# A nanobody against an archaeal diphosphokinase

The surface this nanobody covers is a patch of helix and adjoining loop on an archaeal 2-amino-4-hydroxy-6-hydroxymethyldihydropteridine diphosphokinase. It presents hydrophobic side chains, positively charged residues and stretches of accessible backbone. All structures and binding effects described here are computed predictions, not experimental findings.

Target sequence: MSVVYLGLGSNIGDKEGFITQALCLLSEKCEVKKQSHFYRTEPVGTLQQDWFLNCAIEAETSLDPKDLLTFIQSVERTLGRVKTEKNGPRIIDIDILLYGNEIVQTKNLIIPHPLLQDRLFVLQPMMDLNPALIHPVLKKSIQVLYKKVPKDKKVLLYK

Starting nanobody: QWQLVESGGGLVQAGGSLRLSCTASGFSVSDYATGWYRQTAGNEREWVAFINIIGATVYADSVKGRFTISRDNAKNTVYLQMNSLKPEDTAVYYCAADVLEDGEWIDYWGQGTPVTVSS

Computed backbone of the complex, before any changes:
Amino acid sequence: MSVVYLGLGSNIGDKEGFITQALCLLSEKCEVKKQSHFYRTEPVGTLQQDWFLNCAIEAETSLDPKDLLTFIQSVERTLGRVKTEKNGPRIIDIDILLYGNEIVQTKNLIIPHPLLQDRLFVLQPMMDLNPALIHPVLKKSIQVLYKKVPKDKKVLLYK
Amino acid sequence: QWQLVESGGGLVQAGGSLRLSCTASGFSVSDYATGWYRQTAGNEREWVAFINIIGATVYADSVKGRFTISRDNAKNTVYLQMNSLKPEDTAVYYCAADVLEDGEWIDYWGQGTPVTVSS
């Protein structure tokens, strides 16, 4: 069993419902140990989009990183996507943030997530889960990364 | 061979109703998320409604409360019930099924069915 951290987000329809459905599906192969609060978060980039609902989870799984990615993709397939212009609204996004202390750099999978340290909407839920957790590449705690991240995009407690 | 065929379009007065059908062949509509899109001349396609594999539905703000998407697995068909139609709903309506293969989303589109809403 490996400890993993997953980020979840939705910015269309019943956002909390979609995240809850994703968590239910994820529980088939992952044992959820902790769930962060939900946050309403301002979208990144210049596209006019609705705000996201985001959270993160700490879970245990026997899947290796590649099989975990495949499983996550099957959850995203089940919930689907709305096709719009590039980078349009998302029914569900599920990201692997960390997989234990492993460092993976393949064509299709990069762990730790390459933008983890740059995004308040990721680091805020991670503070709920494990502020002392050490990033295996940067060698800094989540708390240290959180203090450094730009705060120009809003992240507001939802539940 | 995968096909989606739309039908049910036509001319209708404002305030009226139409039901569009999207019938699939070569695959089951229950296995893929399906959406309705519409396009006016000279503009990009706009998403309208969506139903996923587990039956959850999502609507664009412009159609909420007026349009309903549904699925009939026995007929292998996805429907769009359009009520309280407005002239702004005039467009060619397309259905599409989304498939995630090898980390990439691939879309299968129908040919479209035109809807005209007269004032």

Residues are numbered sequentially along each chain, without an antibody numbering scheme. Each design makes one substitution in the parent sequence, meaning the best binder so far, and is compared with it.

## Design 1: I54S

Against the target, I54S makes for an essentially unchanged binder in the prediction. In the binder's CDR2 loop, Ile54 rests against target Gln21 and Leu79, whereas the smaller serine only grazes Gln21. Binder Ile53 also loses its backbone hydrogen bond to target Thr78, but binder Asp98 gains a salt bridge to target Arg77, and binder Trp105 reaches target Ser74. These changes may offset one another. The parent sequence keeps Ile54.

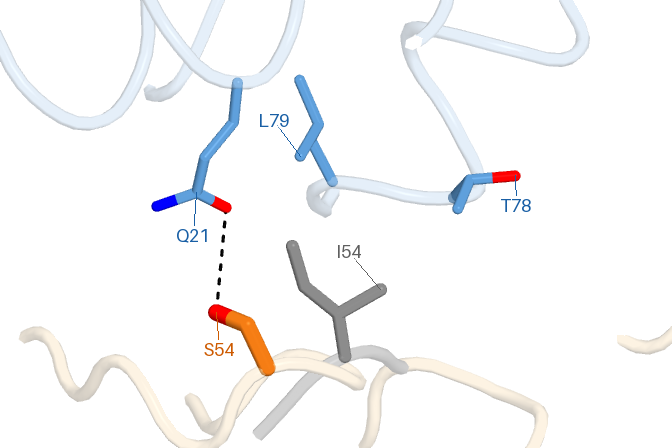
I54S beside target Gln21, Thr78 and Leu79, with the old side chain in gray, the new one in orange and target residues in blue. In every panel, a dashed line is a polar contact in that particular model; the text counts only contacts that most of the models share.

## Design 2: W105D

The binder with W105D is predicted to underperform the parent sequence. Trp105, in CDR3, lies against target Gly80 and Arg81; with aspartate there, the binder cannot be placed reliably. An acid might seem a natural partner for arginine, but the broad tryptophan ring probably supplies packing that a short carboxylate cannot. Trp105 stays.

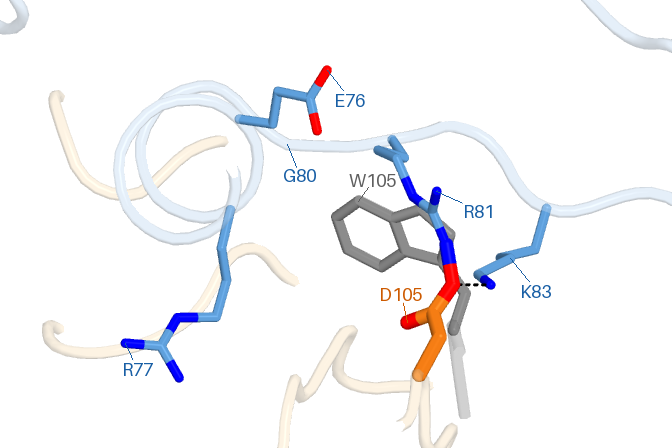
W105D with target Glu76, Arg77, Gly80, Arg81 and Lys83.

## Design 3: D107K

The thing to know about D107K is that it weakens the modelled interaction with the target. Asp107 in CDR3 forms salt bridges with target Arg81 and Lys83. The lysine variant yields no dependable structure of the complex, but reversing the charge would be expected to turn attraction into repulsion. Asp107 is retained.

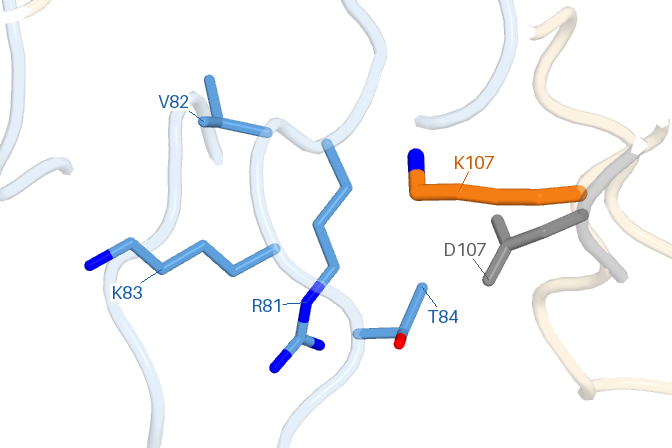
D107K near target Arg81, Val82, Lys83 and Thr84.

## Design 4: N52I

N52I makes for a worse predicted binder against this target. Asn52 in CDR2 both touches target Leu79 and hydrogen-bonds to its backbone. How the variant would sit is uncertain, but an isoleucine side chain cannot make that bond, and added hydrophobicity apparently does not compensate. The parent sequence keeps Asn52.

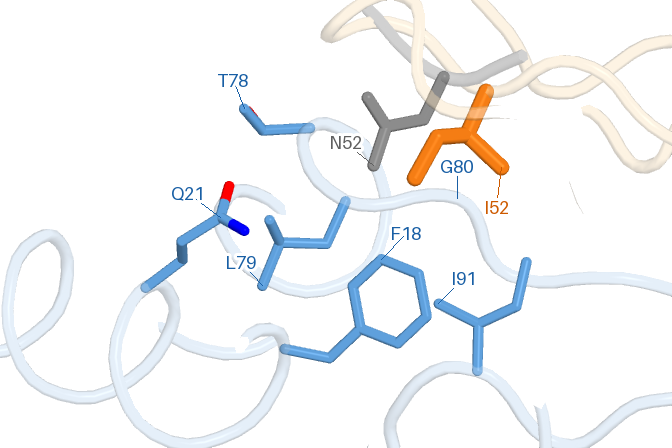
N52I among target Phe18, Thr78, Leu79, Gly80 and Ile91.

## Design 5: Y32D

The binder with Y32D roughly matches the parent sequence in predicted binding. Tyr32 in CDR1 leans on target Arg77, and aspartate replaces that packing with a salt bridge. Elsewhere, binder Trp105 picks up target Glu76, while binder Trp109 loses target Lys83. A new salt bridge need not be a net gain, perhaps because charged groups must shed water to pair. Tyr32 stays.

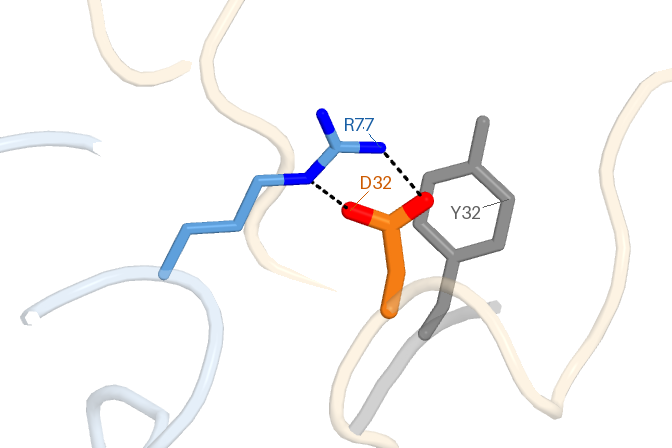
Y32D next to target Arg77.

## Design 6: W105N

What matters about W105N is that it weakens the computed interaction. It removes the CDR3 ring that covers target Gly80 and Arg81, and no trustworthy binding arrangement emerges. Since neutral asparagine and charged aspartate both fall short, loss of the large aromatic surface is a likelier cause than charge. Trp105 is again retained.

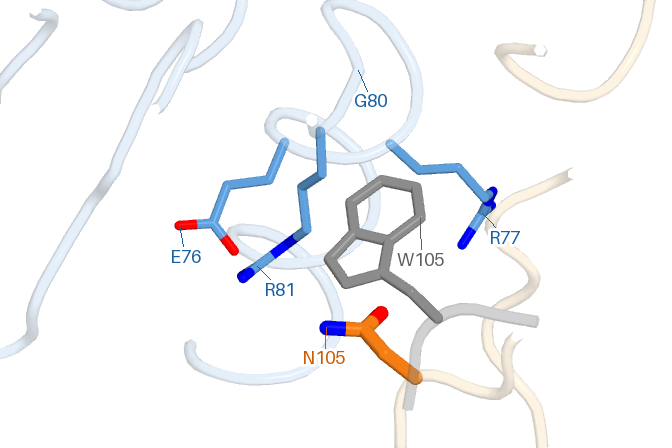
W105N with target Glu76, Arg77, Gly80 and Arg81.

## Design 7: V58F

Against the target, V58F is expected to make a poorer binder. Val58 in CDR2 nestles against target Ile12 and Phe18. Phenylalanine is also hydrophobic but much larger, so crowding is a plausible explanation, although the variant's placement is too uncertain to show it. Val58 stays.

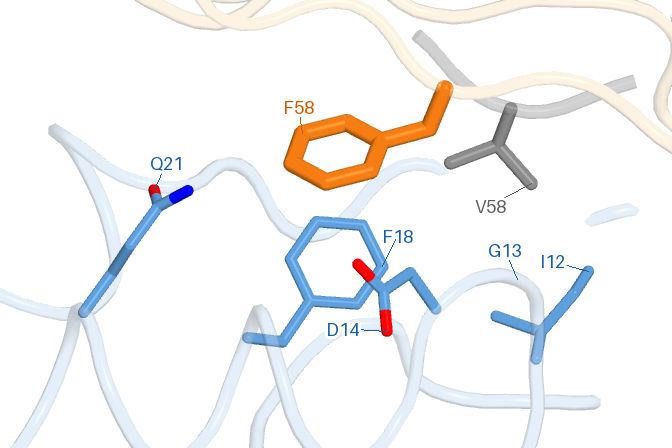
V58F near target Ile12, Gly13, Asp14, Phe18 and Gln21.

## Design 8: F50Y

The binder with F50Y falls behind the parent sequence in the prediction. Phe50 in CDR2 contacts target Gly80, Arg81, Val82 and Ile91. Tyrosine adds only a hydroxyl, yet leaves the complex without a well-defined arrangement. There may be no room for that group, or no partner to satisfy it once buried. The substitution is not carried forward.

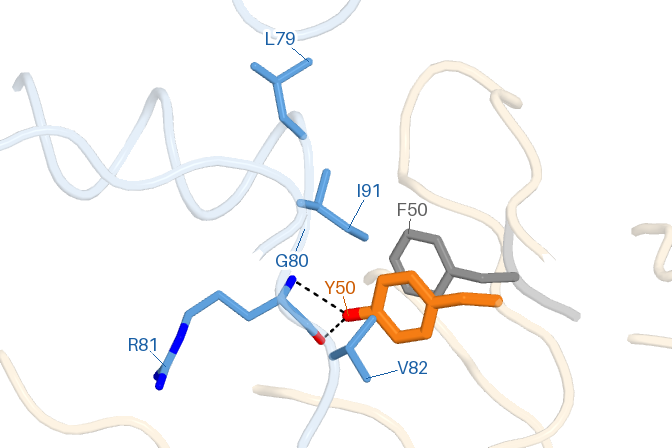
F50Y with target Leu79, Gly80, Arg81, Val82 and Ile91.

## Design 9: A56Q

The thing to know about A56Q is that it strengthens the predicted interaction with the target. Ala56 in CDR2 touches target Phe18, and glutamine keeps the same partner, so the contacts alone do not explain the gain. The longer side chain may cover more of the ring while leaving its amide near water. This design becomes the parent sequence.

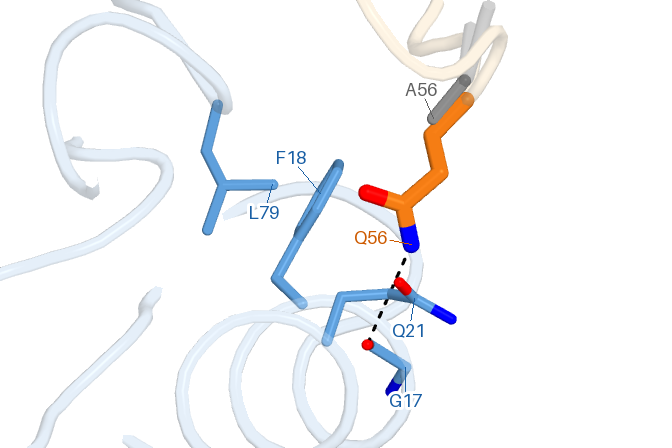
A56Q beside target Gly17, Phe18, Gln21 and Leu79.

## Design 10: Q56Y

Against the target, Q56Y makes for a far worse binder as modelled. Binder Gln56 lies against target Phe18, but with tyrosine no convincing complex is found. Taken with the alanine result, this suggests that the site accepts a longer, flexible side chain but has trouble fitting a rigid ring. Gln56 stays.

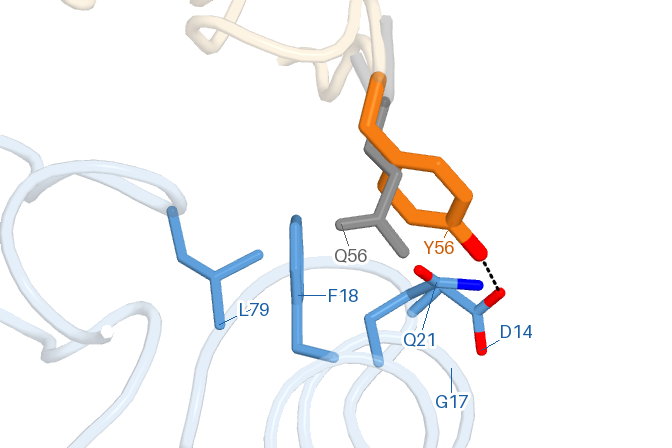
Q56Y with target Asp14, Gly17, Phe18, Gln21 and Leu79.

## Design 11: N52S

The binder with N52S is predicted to underperform the parent sequence by a wide margin. The CDR2 amide that bonds to the backbone of target Leu79 is gone, and the binder's position becomes unclear. Serine can form hydrogen bonds, but it may be too short to make this one. Asn52 is retained.

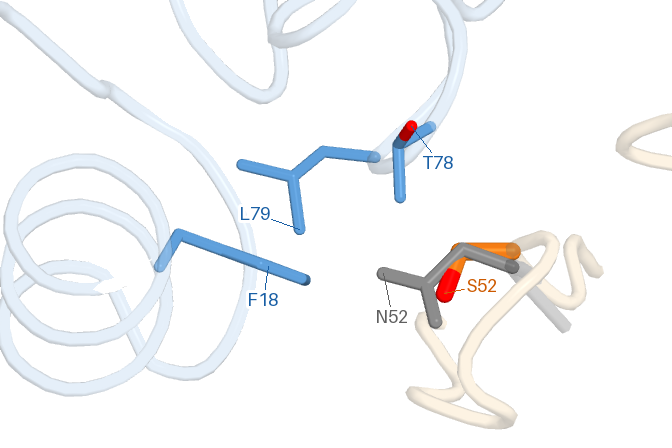
N52S near target Phe18, Thr78 and Leu79.

## Design 12: L100H

The main point about L100H is that it weakens the modelled interaction. Leu100 in CDR3 spans target Gln73 and Arg77, whereas histidine touches only Arg77. Binder Asp31 also loses its backbone hydrogen bond to that arginine. Binder Asp98 gains a salt bridge to target Lys83, and binder Glu44 is no longer close to the like-charged target Glu85, but these benefits seem not to cover the losses. Leu100 stays.

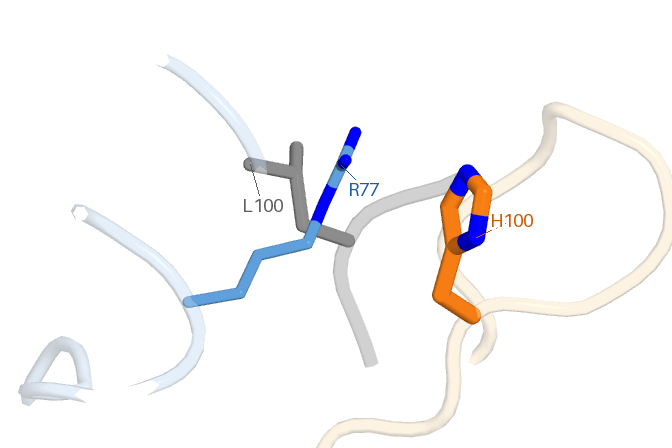
L100H beside target Arg77, with the old binder laid onto the new pose.

## Design 13: F50I

Against the target, F50I makes for a better predicted binder. Where binder Phe50 reaches target Gly80, Arg81, Val82 and Ile91, isoleucine contacts just Ile91, which binder Val58 now touches as well. Fewer partners can thus accompany a better result. A compact hydrophobic residue may let this part of CDR2 settle more closely, which would also fit the setback with bulkier tyrosine. F50I joins A56Q in the parent sequence.

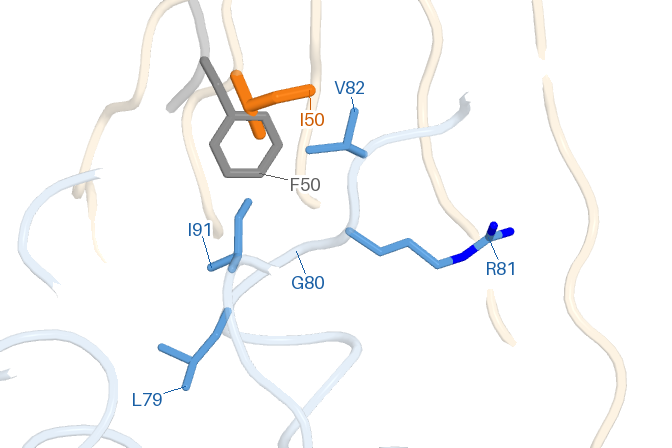
F50I with target Leu79, Gly80, Arg81, Val82 and Ile91.

## Design 14: N52D

The binder with N52D trails far behind the parent sequence in computed binding, and its placement is unresolved. Aspartate has nearly the shape of binder Asn52, but it is charged and lacks the amide's hydrogen-bond donor. Together with isoleucine and serine, it suggests that the backbone of target Leu79 needs a donor with asparagine's reach. Asn52 stays.

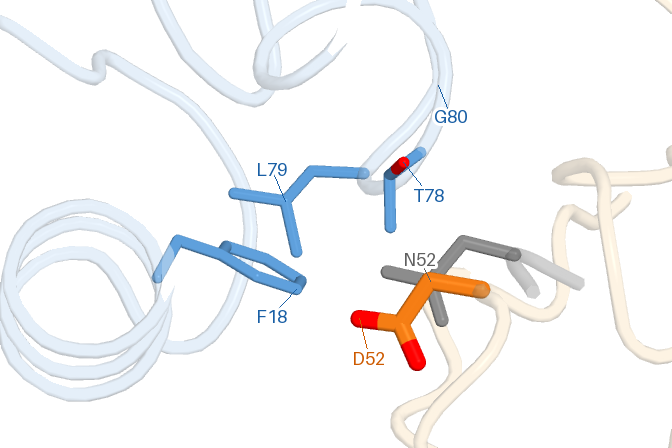
N52D near target Phe18, Thr78, Leu79 and Gly80.

## Design 15: V58S

The thing to know about V58S is that it loosens the predicted interaction. In the current parent sequence, Val58 contacts target Ile12, Gly13 and Ile91; serine meets target Phe18 instead. Losses spread further: binder Ile54 leaves target Leu79, binder Leu100 leaves target Arg77, and binder Asp107 loses its salt bridge to target Arg81. Given the phenylalanine result, this position seems to need both hydrophobicity and modest size. Val58 is retained.

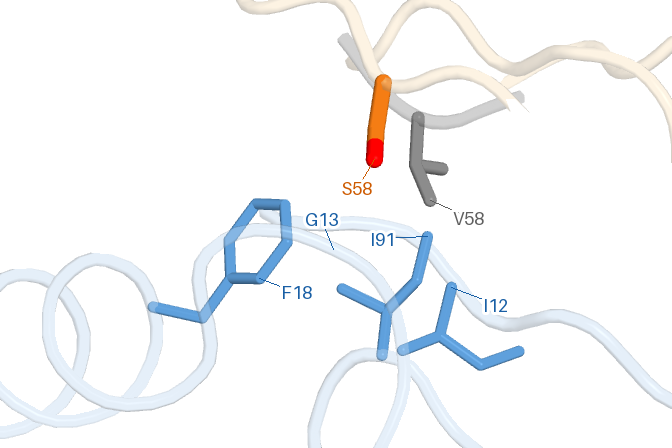
V58S among target Ile12, Gly13, Phe18 and Ile91.

## Design 16: I53V

Against the target, I53V is predicted to make a far better binder. Valine, one carbon smaller, preserves this CDR2 position's packing and backbone-to-backbone hydrogen bond with target Thr78, but gives up contact with target Arg77. Binder Asp31 and Tyr32 also release that arginine, while binder Asp98 now lies against it and forms a salt bridge. Binder Tyr37 gains contact with target Thr84, and binder Ile54 loses target Leu79.

Trimming the side chain may free the arginine to pair with CDR3. The same bridge appears with I54S without a net gain, however, so it is probably only part of the explanation. I53V is carried forward.

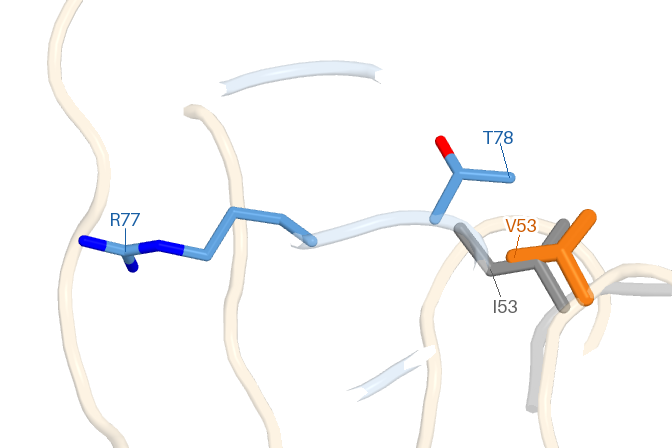
I53V beside target Arg77 and Thr78.

## What this target wants from a binder

The best design overall is F50I/I53V/A56Q. It is predicted to bind far better than the starting nanobody, and its interface is modelled with confidence.

Final sequence: QWQLVESGGGLVQAGGSLRLSCTASGFSVSDYATGWYRQTAGNEREWVAIINVIGQTVYADSVKGRFTISRDNAKNTVYLQMNSLKPEDTAVYYCAADVLEDGEWIDYWGQGTPVTVSS

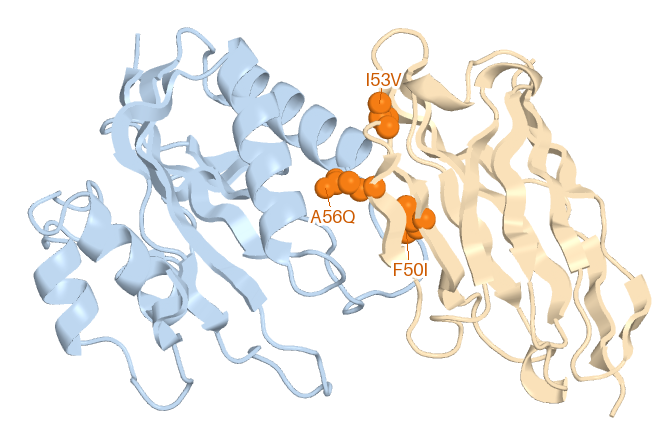
The whole final complex, with the target in pale blue, the binder in pale orange and the F50I/I53V/A56Q side chains as orange spheres.

The predictions favor a CDR2 that bonds to the target's backbone, with binder Asn52 engaging target Leu79 and the main chain of binder Val53 engaging target Thr78. Around these, they favor compact hydrophobic residues, binder Ile50 and Val58, on the patch formed by target Ile12, Val82 and Ile91. A flexible binder Gln56 suits target Phe18 and Gln21.

In CDR3, they favor acids facing the target's positive charges. In the final model, binder Asp98 and Asp107 both pair with target Arg81 and Lys83, and Asp98 also pairs with target Arg77. The large ring of binder Trp105, now against target Ser74 and Arg77, is worth keeping, and leucine is preferred to histidine at binder position 100. Framework residues Tyr37, Arg45, Trp47 and Trp109 line the target loop from Val82 to Thr84, though no design tests them.

Binder positions 32 and 54 each tolerate the one substitution tried. The predictions disfavor tyrosine at 50 or 56, phenylalanine or serine at 58, small polar residues at 105, a positive charge at 107, and every tested replacement for Asn52.